# Side-chain requirements of a minibinder against a bacterial endonuclease

The target is a bacterial endonuclease, or possibly one domain of it.

Target sequence: METEDCKGYIYILTTKDNNVLYIGSTVDLKRRLRQHKNGHTIFTHKYHLSKLVWYQEFASISNARIREKQMKKWNRQWKINIINKLNPHWTDLDL

Starting binder sequence: MFYTKEEVLKVAPKAAYVDLQEEPYGFILYLYNEEGIEIDSFEFGAKSKEAGYEIAIELLEEQQ

Predicted structure:
């Protein structure tokens, strides 16, 4: 498997209160989500970054990483807009 | 209570330095390594930069 040429994903995680937005990319979205959900923190659930609210598959992980950098430069409202379009209730997509 | 970049760094052991940037719609917390390369970033809302540091500390504690 060639990591630069394999499929990739961009995803957005948020907290329970929908306040924190985190953008990442990965070749294996289910594995990455398990890592986020199985974190060591049990001190507060308020800031646990584990709710998947948006993702997009790309044919190339290299292109996904380029788009990830672009999306991190977007203002917050643009990120909220793409989430609202796909997932207007901000439910955990839970793969 | 008054929080600073130094206090944020105490809860971000993988980072060499951090930066909290105010944006029109919120804040972005950047983490950088010793080479100045961004290793992570988080975006959130807060009513002031002081509140932003408090949220950044709590958020980073949750990630550990």
């Amino acid at each position: 498997m060639e990591t630069e040429d394999c499929k990739g994903y961009i995803y957005i995680l948020t907290t329970k209160d929908n306040n924190v937005l985190y953008i990442g990319s990965t070749v294996d979205l289910k594995r990455r989500l398990r890592q986020h959900k199985n974190g060591h923190t049990i001190f507060t659930h308020k800031y646990h970054l584990s709710k998947l609210v948006w993702y997009q598959e790309f044919a190339s992980i290299s292109n996904a990483r380029i788009r990830e950098k672009q999306m991190k430069k977007w203002n917050r409202q643009w990120k909220i807009n793409i989430i609202n379009k796909l997932n207007p209730h901000w439910t955990d997509l839970d793969l | 209570m008054f929080y600073t970049k130094e206090e944020v760094l105490k809860v971000a052991p993988k980072a060499a330095y951090v930066d909290l940037q105010e944006e029109p719609y919120g804040f972005i917390l950047y983490l950088y390594n010793e080479e100045g390369i961004e290793i992570d970033s988080f975006e959130f809302g807060a009513k002031s930069k002081e509140a932003g540091y408090e949220i950044a500390i709590e958020l980073l504690e949750e990630q550990q």

All structures and effects on binding described here are a model's predictions, not experimental measurements.

## The binder's strands and second helix

The first design puts asparagine in place of the binder's Ile28 and ranks far below the starting sequence. Ile28, in the second strand, has no persistent contact with the target, yet the mutant cannot be reliably placed. A polar side chain here may disturb the binder's own fold.

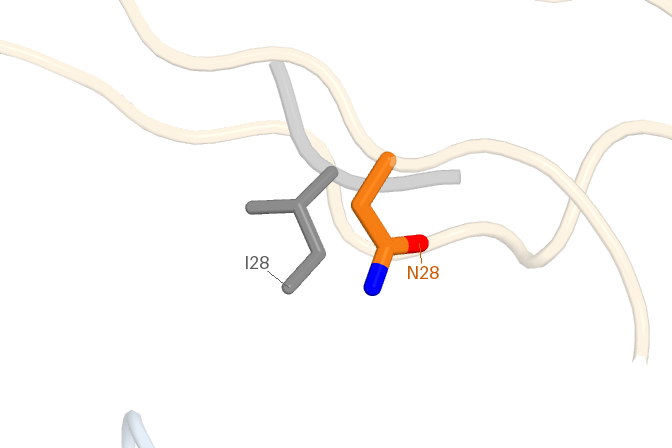
Asparagine in place of Ile28, overlaid on the earlier pose, with the old side chain gray and the new one orange; target residues, blue in other close-ups, are too distant to appear. Dashes in these pictures mark polar contacts in a single prediction; the text follows the consensus of the predictions, so the two can differ.

With aspartate in place of Glu43, lysine in place of Gly45 and lysine in place of Glu58, the binder is predicted to bind far better. Asp43, in the third strand, keeps the backbone pairing with the target's Leu21 and the salt bridge to Lys79, and adds a salt bridge to Arg76. Lys45 also reaches Arg76, while Lys58, in the second helix, rests on the target's Tyr47 without glutamate's hydrogen bond. The credit cannot be divided from this design alone, and all three mutations enter the parent sequence, on which later designs are built.

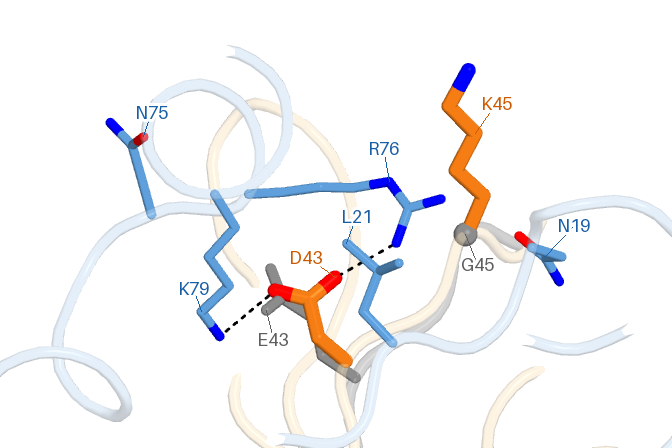
Aspartate in place of Glu43 and lysine in place of Gly45, with the target's Asn19, Leu21, Arg76 and Lys79.

Phenylalanine in place of Ser41, valine in place of Phe42 and asparagine in place of Glu62 together score far below the parent sequence. No dependable complex emerges. In the parent, Ser41 only grazes the target, Glu62 lies against its Phe43 and Tyr47, and Phe42 covers its Val20, Tyr22 and Leu49. Valine may be too small for that hydrophobic patch, though any of the mutations could be responsible.

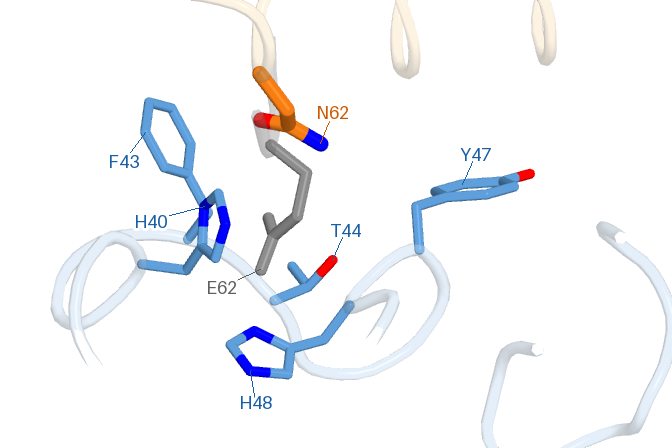
Asparagine in place of Glu62, overlaid on the earlier pose near the target's His40, Phe43, Thr44 and Tyr47.

A design with glutamine in place of Lys45 and leucine in place of Gln63 ranks far lower. Gln45 keeps lysine's contacts with the target's Asn19 and Arg76, but leucine cannot make Gln63's hydrogen bond to the Tyr47 backbone. The binder's Leu59 and Glu62 also lose touch with Tyr47, suggesting that the helix sits less securely.

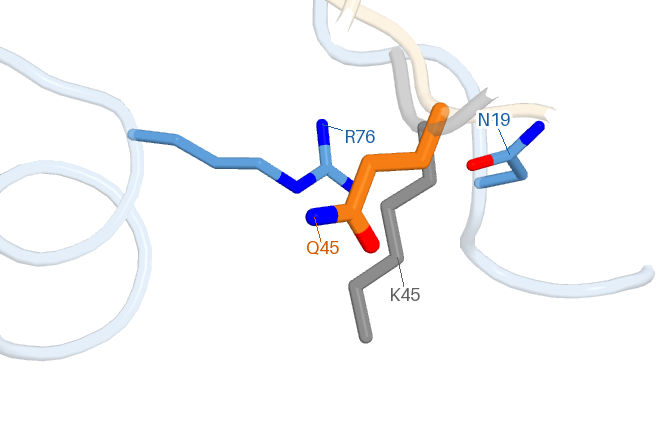
Glutamine in place of Lys45, with the target's Asn19 and Arg76.

Restoring glutamate in place of Asp43 gives far worse predicted binding. Asp43 bridges the target's Arg76 and Lys79, whereas the mutant has no trustworthy placement. Since the charge is unchanged, the extra methylene is the likely difficulty, although the starting sequence does accommodate it.

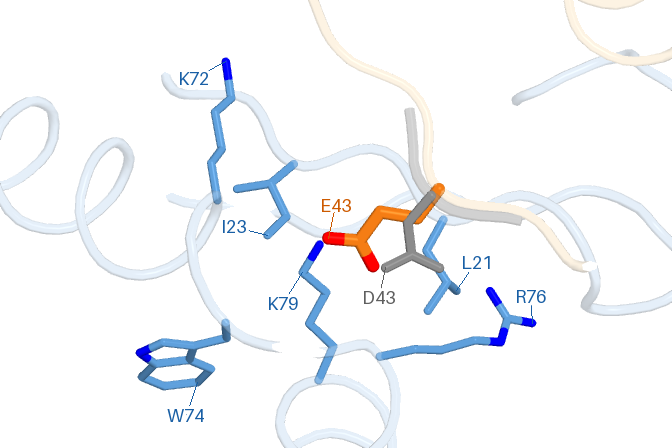
Glutamate in place of Asp43, overlaid on the earlier pose near the target's Leu21, Arg76 and Lys79.

## The helix face and the adjoining strand

Lysine in place of Glu62 scores far below the parent sequence. Glu62 lies against the target's Phe43 and Tyr47 and hydrogen-bonds to His40 and Thr44; with lysine, the binding mode becomes uncertain. A long, positive side chain may be poorly suited to this histidine-rich surface.

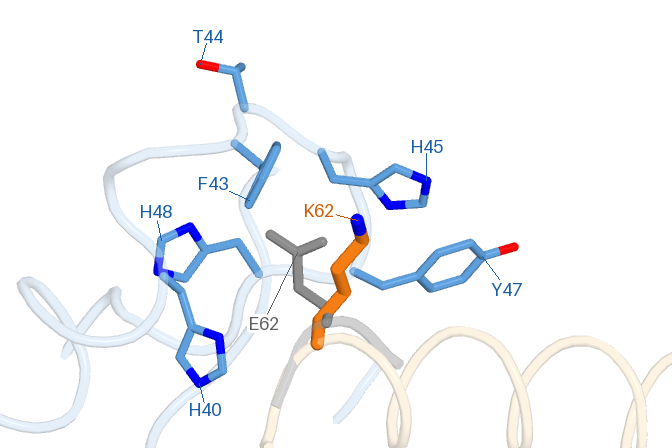
Lysine in place of Glu62, with the target's His40, Phe43, Thr44, His45, Tyr47 and His48.

The combination of arginine in place of Lys45, valine in place of Ile55 and methionine in place of Leu59 is predicted to bind far worse. Arg45 brings its positive charge close to the target's Arg76, and Met59 retains leucine's contacts with Val20 and Tyr47 but loses Leu49. Val55, like isoleucine, merely brushes the surface. Repulsion and poorer hydrophobic fit are both plausible causes.

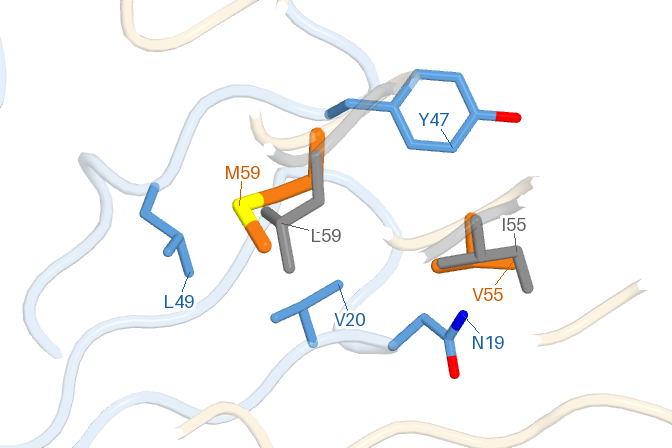
Methionine in place of Leu59 and valine in place of Ile55, with the target's Asn19, Val20, Tyr47 and Leu49.

With serine in place of Phe44, the design ranks far lower. The ring sits against the target's Asn19 and Val20, and without it the model finds no convincing arrangement. This strand position probably needs more nonpolar surface than serine offers.

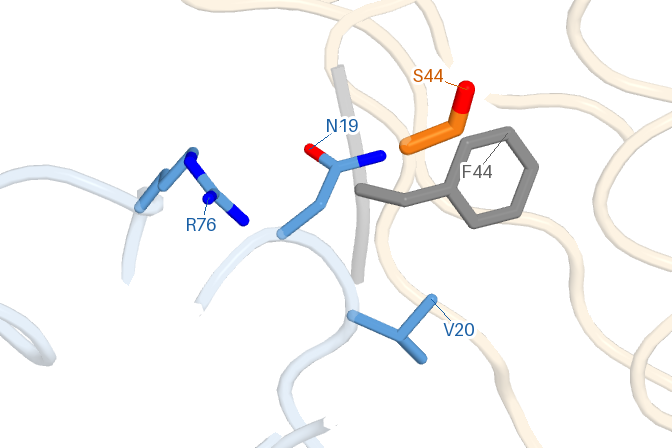
Serine in place of Phe44, overlaid on the earlier pose near the target's Asn19, Val20 and Arg76.

Alanine in place of Glu62 scores above the parent sequence and is carried forward. It gives up glutamate's hydrogen bonds and its contact with the target's Phe43, keeping only Tyr47, which the binder's Leu59 no longer touches. The contacts do not explain the gain, but a small, uncharged, helix-favoring residue may simply fit more easily.

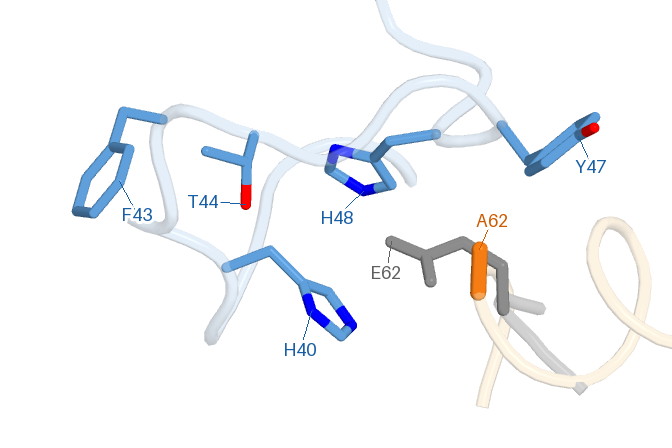
Alanine in place of Glu62, with the target's His40, Phe43, Thr44, Tyr47 and His48.

Predicted binding is far worse with glutamate in place of Phe2, leucine in place of Ile55 and lysine in place of Ala62. Phe2, in a loop, has no lasting target contact, while Ile55 and Ala62 both meet the target's Tyr47; the mutant's position is unresolved. Lys62 is a reasonable suspect, given its earlier effect alone.

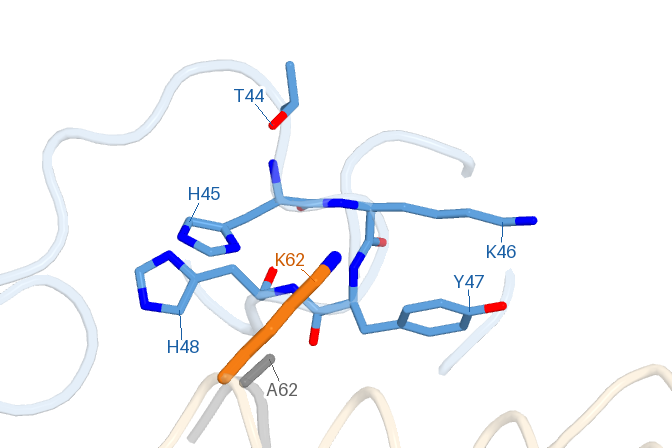
Lysine in place of Ala62, overlaid on the earlier pose near the target's Thr44, His45, Lys46, Tyr47 and His48.

## The strand pairing and the C-terminal end

Serine in place of Asp43 ranks about level with the parent sequence and is not retained. The salt bridges to the target's Arg76 and Lys79 disappear, but the backbone pairing with Leu21 survives. New contacts from the binder's Glu23 to Asn75 and Arg76, and from its Tyr25 to Gln77, may compensate. Short length therefore seems to matter more here than charge.

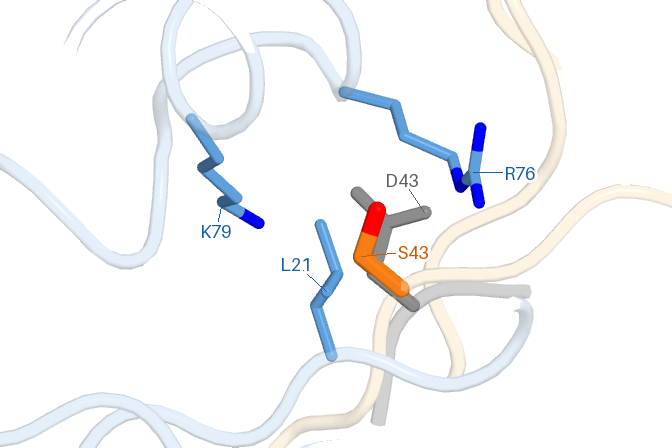
Serine in place of Asp43, with the target's Leu21, Arg76 and Lys79.

The design carrying isoleucine in place of Phe44 and valine in place of Leu59 ranks higher and becomes the parent sequence. Ile44 stays on the target's Val20 but leaves Asn19, and Val59 exchanges Val20 for Tyr47 while keeping Leu49. The binder's Lys45 leaves Arg76 and pairs backbone to backbone with Asn19, and Asp43 now nestles against Leu21. The smaller hydrophobic residues may let the strands pair more closely, although neither is tested alone.

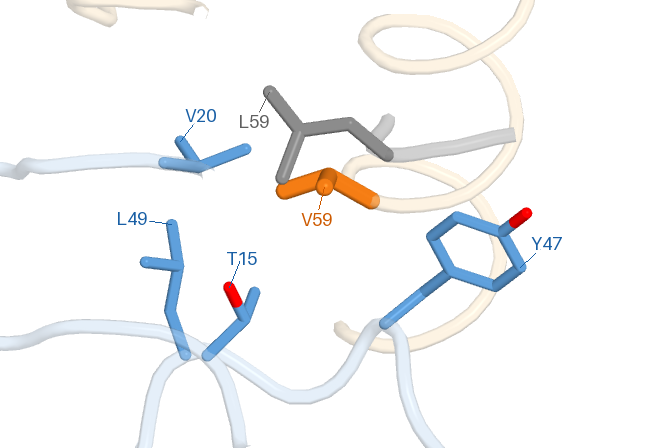
Valine in place of Leu59, with the target's Thr15, Val20, Tyr47 and Leu49.

Glutamate in place of Gln63 leaves predicted binding essentially unchanged, and the parent sequence stays. Gln63 now only skims the target's His36, His48 and Leu49. Glutamate forms a hydrogen bond to His36, but such a peripheral bond may gain little over one to water.

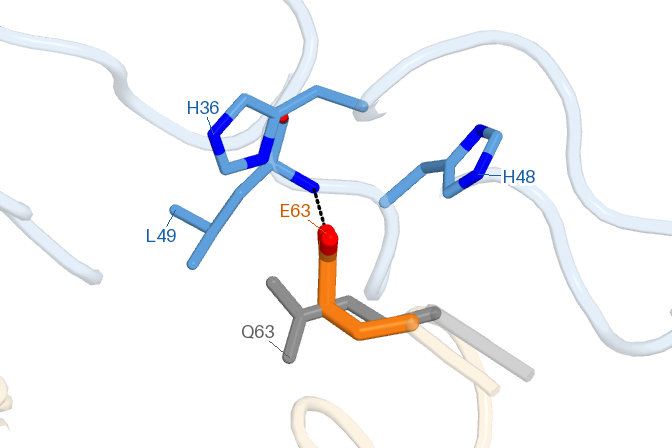
Glutamate in place of Gln63, with the target's His36, His48 and Leu49.

With isoleucine in place of Asp43 and tyrosine in place of Ala62, the binder scores far below its parent. No reliable complex is predicted. Isoleucine cannot reproduce the salt bridges to the target's Arg76 and Lys79, but neither can the tolerated serine. Added bulk is a likelier cause, either there or where Ala62 fits against Tyr47 and His48.

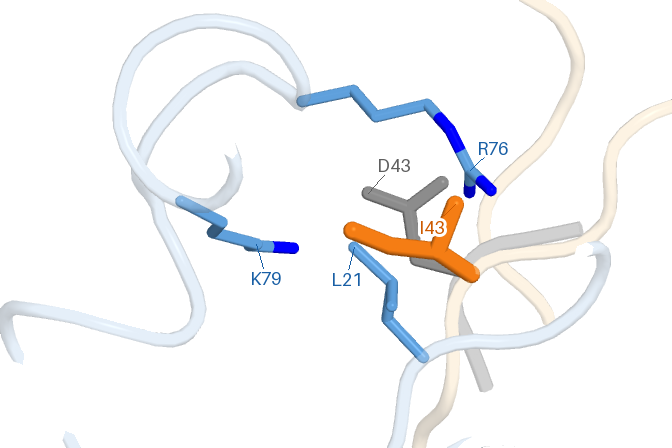
Isoleucine in place of Asp43, overlaid on the earlier pose near the target's Leu21, Arg76 and Lys79.

Glutamate in place of Asp43, together with tyrosine in place of Lys58, ranks far lower. Glu43 keeps the salt bridges, and Tyr58 still meets the target's Tyr47. Along the strand, however, Phe42 loses the target's Leu49, Ile44 loses Val20, and Lys45 loses a hydrogen bond to Asn19. The longer acid may displace the strand, though tyrosine could contribute.

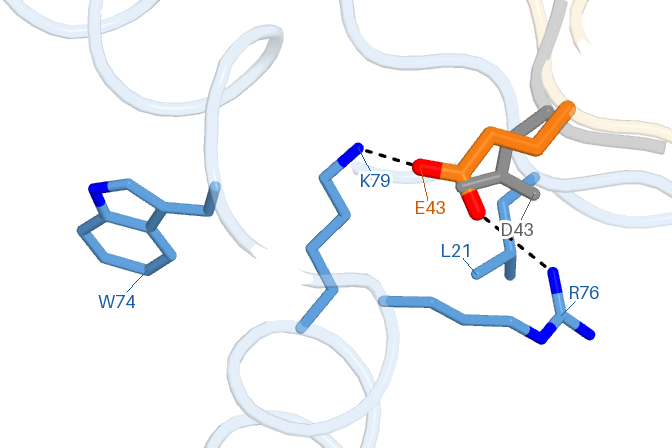
Glutamate in place of Asp43, with the target's Leu21, Trp74, Arg76 and Lys79.

A design with glutamate in place of Asp40, leucine in place of Lys58 and proline in place of Gln64 is predicted to bind worse. Glu40 preserves the hydrogen bond to the target's Tyr22, and Leu58 remains against Tyr47. Proline loses the terminal residue's backbone hydrogen bond to Asn38, and Lys45 loses one to Asn19. These losses may outweigh the new contacts of Val59 with Val20 and Gln63 with Tyr47.

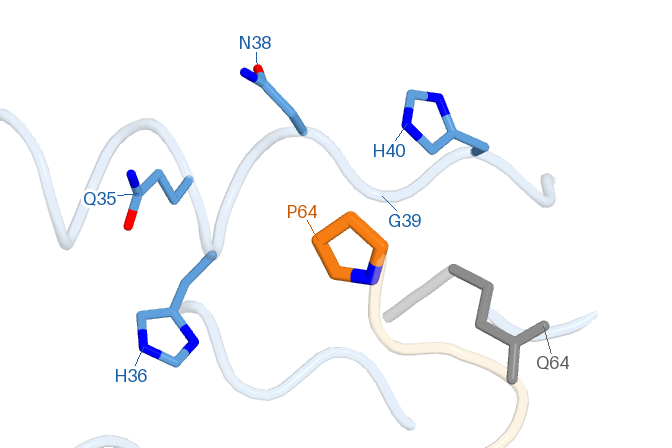
Proline in place of Gln64, with the target's Gln35, His36, Asn38 and His40.

## What the target asks of a binder

The best design overall carries Asp43, Ile44, Lys45, Lys58, Val59 and Ala62. It ranks far above the starting sequence, and its interface is predicted with confidence.

Final binder sequence: MFYTKEEVLKVAPKAAYVDLQEEPYGFILYLYNEEGIEIDSFDIKAKSKEAGYEIAIKVLEAQQ

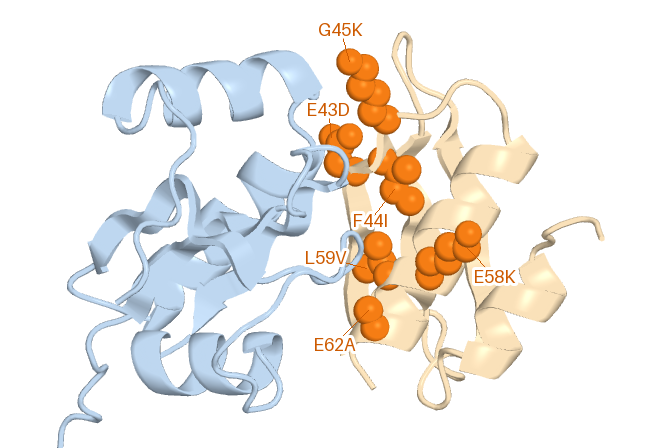
The final complex, with the target pale blue, the binder pale orange and the side chains that differ from the start as orange spheres.

The predictions favor a binder strand whose residues 43 and 45 pair through their backbones with the target's Leu21 and Asn19. Position 43 does best with a short polar side chain: aspartate engages Arg76 and Lys79, and serine performs about as well. Hydrophobic residues at binder positions 42, 44 and 59 cover the target's Val20, Tyr22, Tyr47 and Leu49, with phenylalanine, isoleucine and valine the preferred combination. On the helix, Lys58 and a small residue at 62 rest against Tyr47. At the margins, the binder's Asp40 hydrogen-bonds to Tyr22, its Glu38 pairs with Lys72, and its Gln64 backbone reaches Asn38.

The predictions disfavor glutamate at binder position 43, serine at 44, lysine at 62 and asparagine at 28, even though that last position lies away from the target. Bulky residues at 62 and arginine at 45, beside the target's Arg76, also look unfavorable, but that evidence comes only from combined mutations.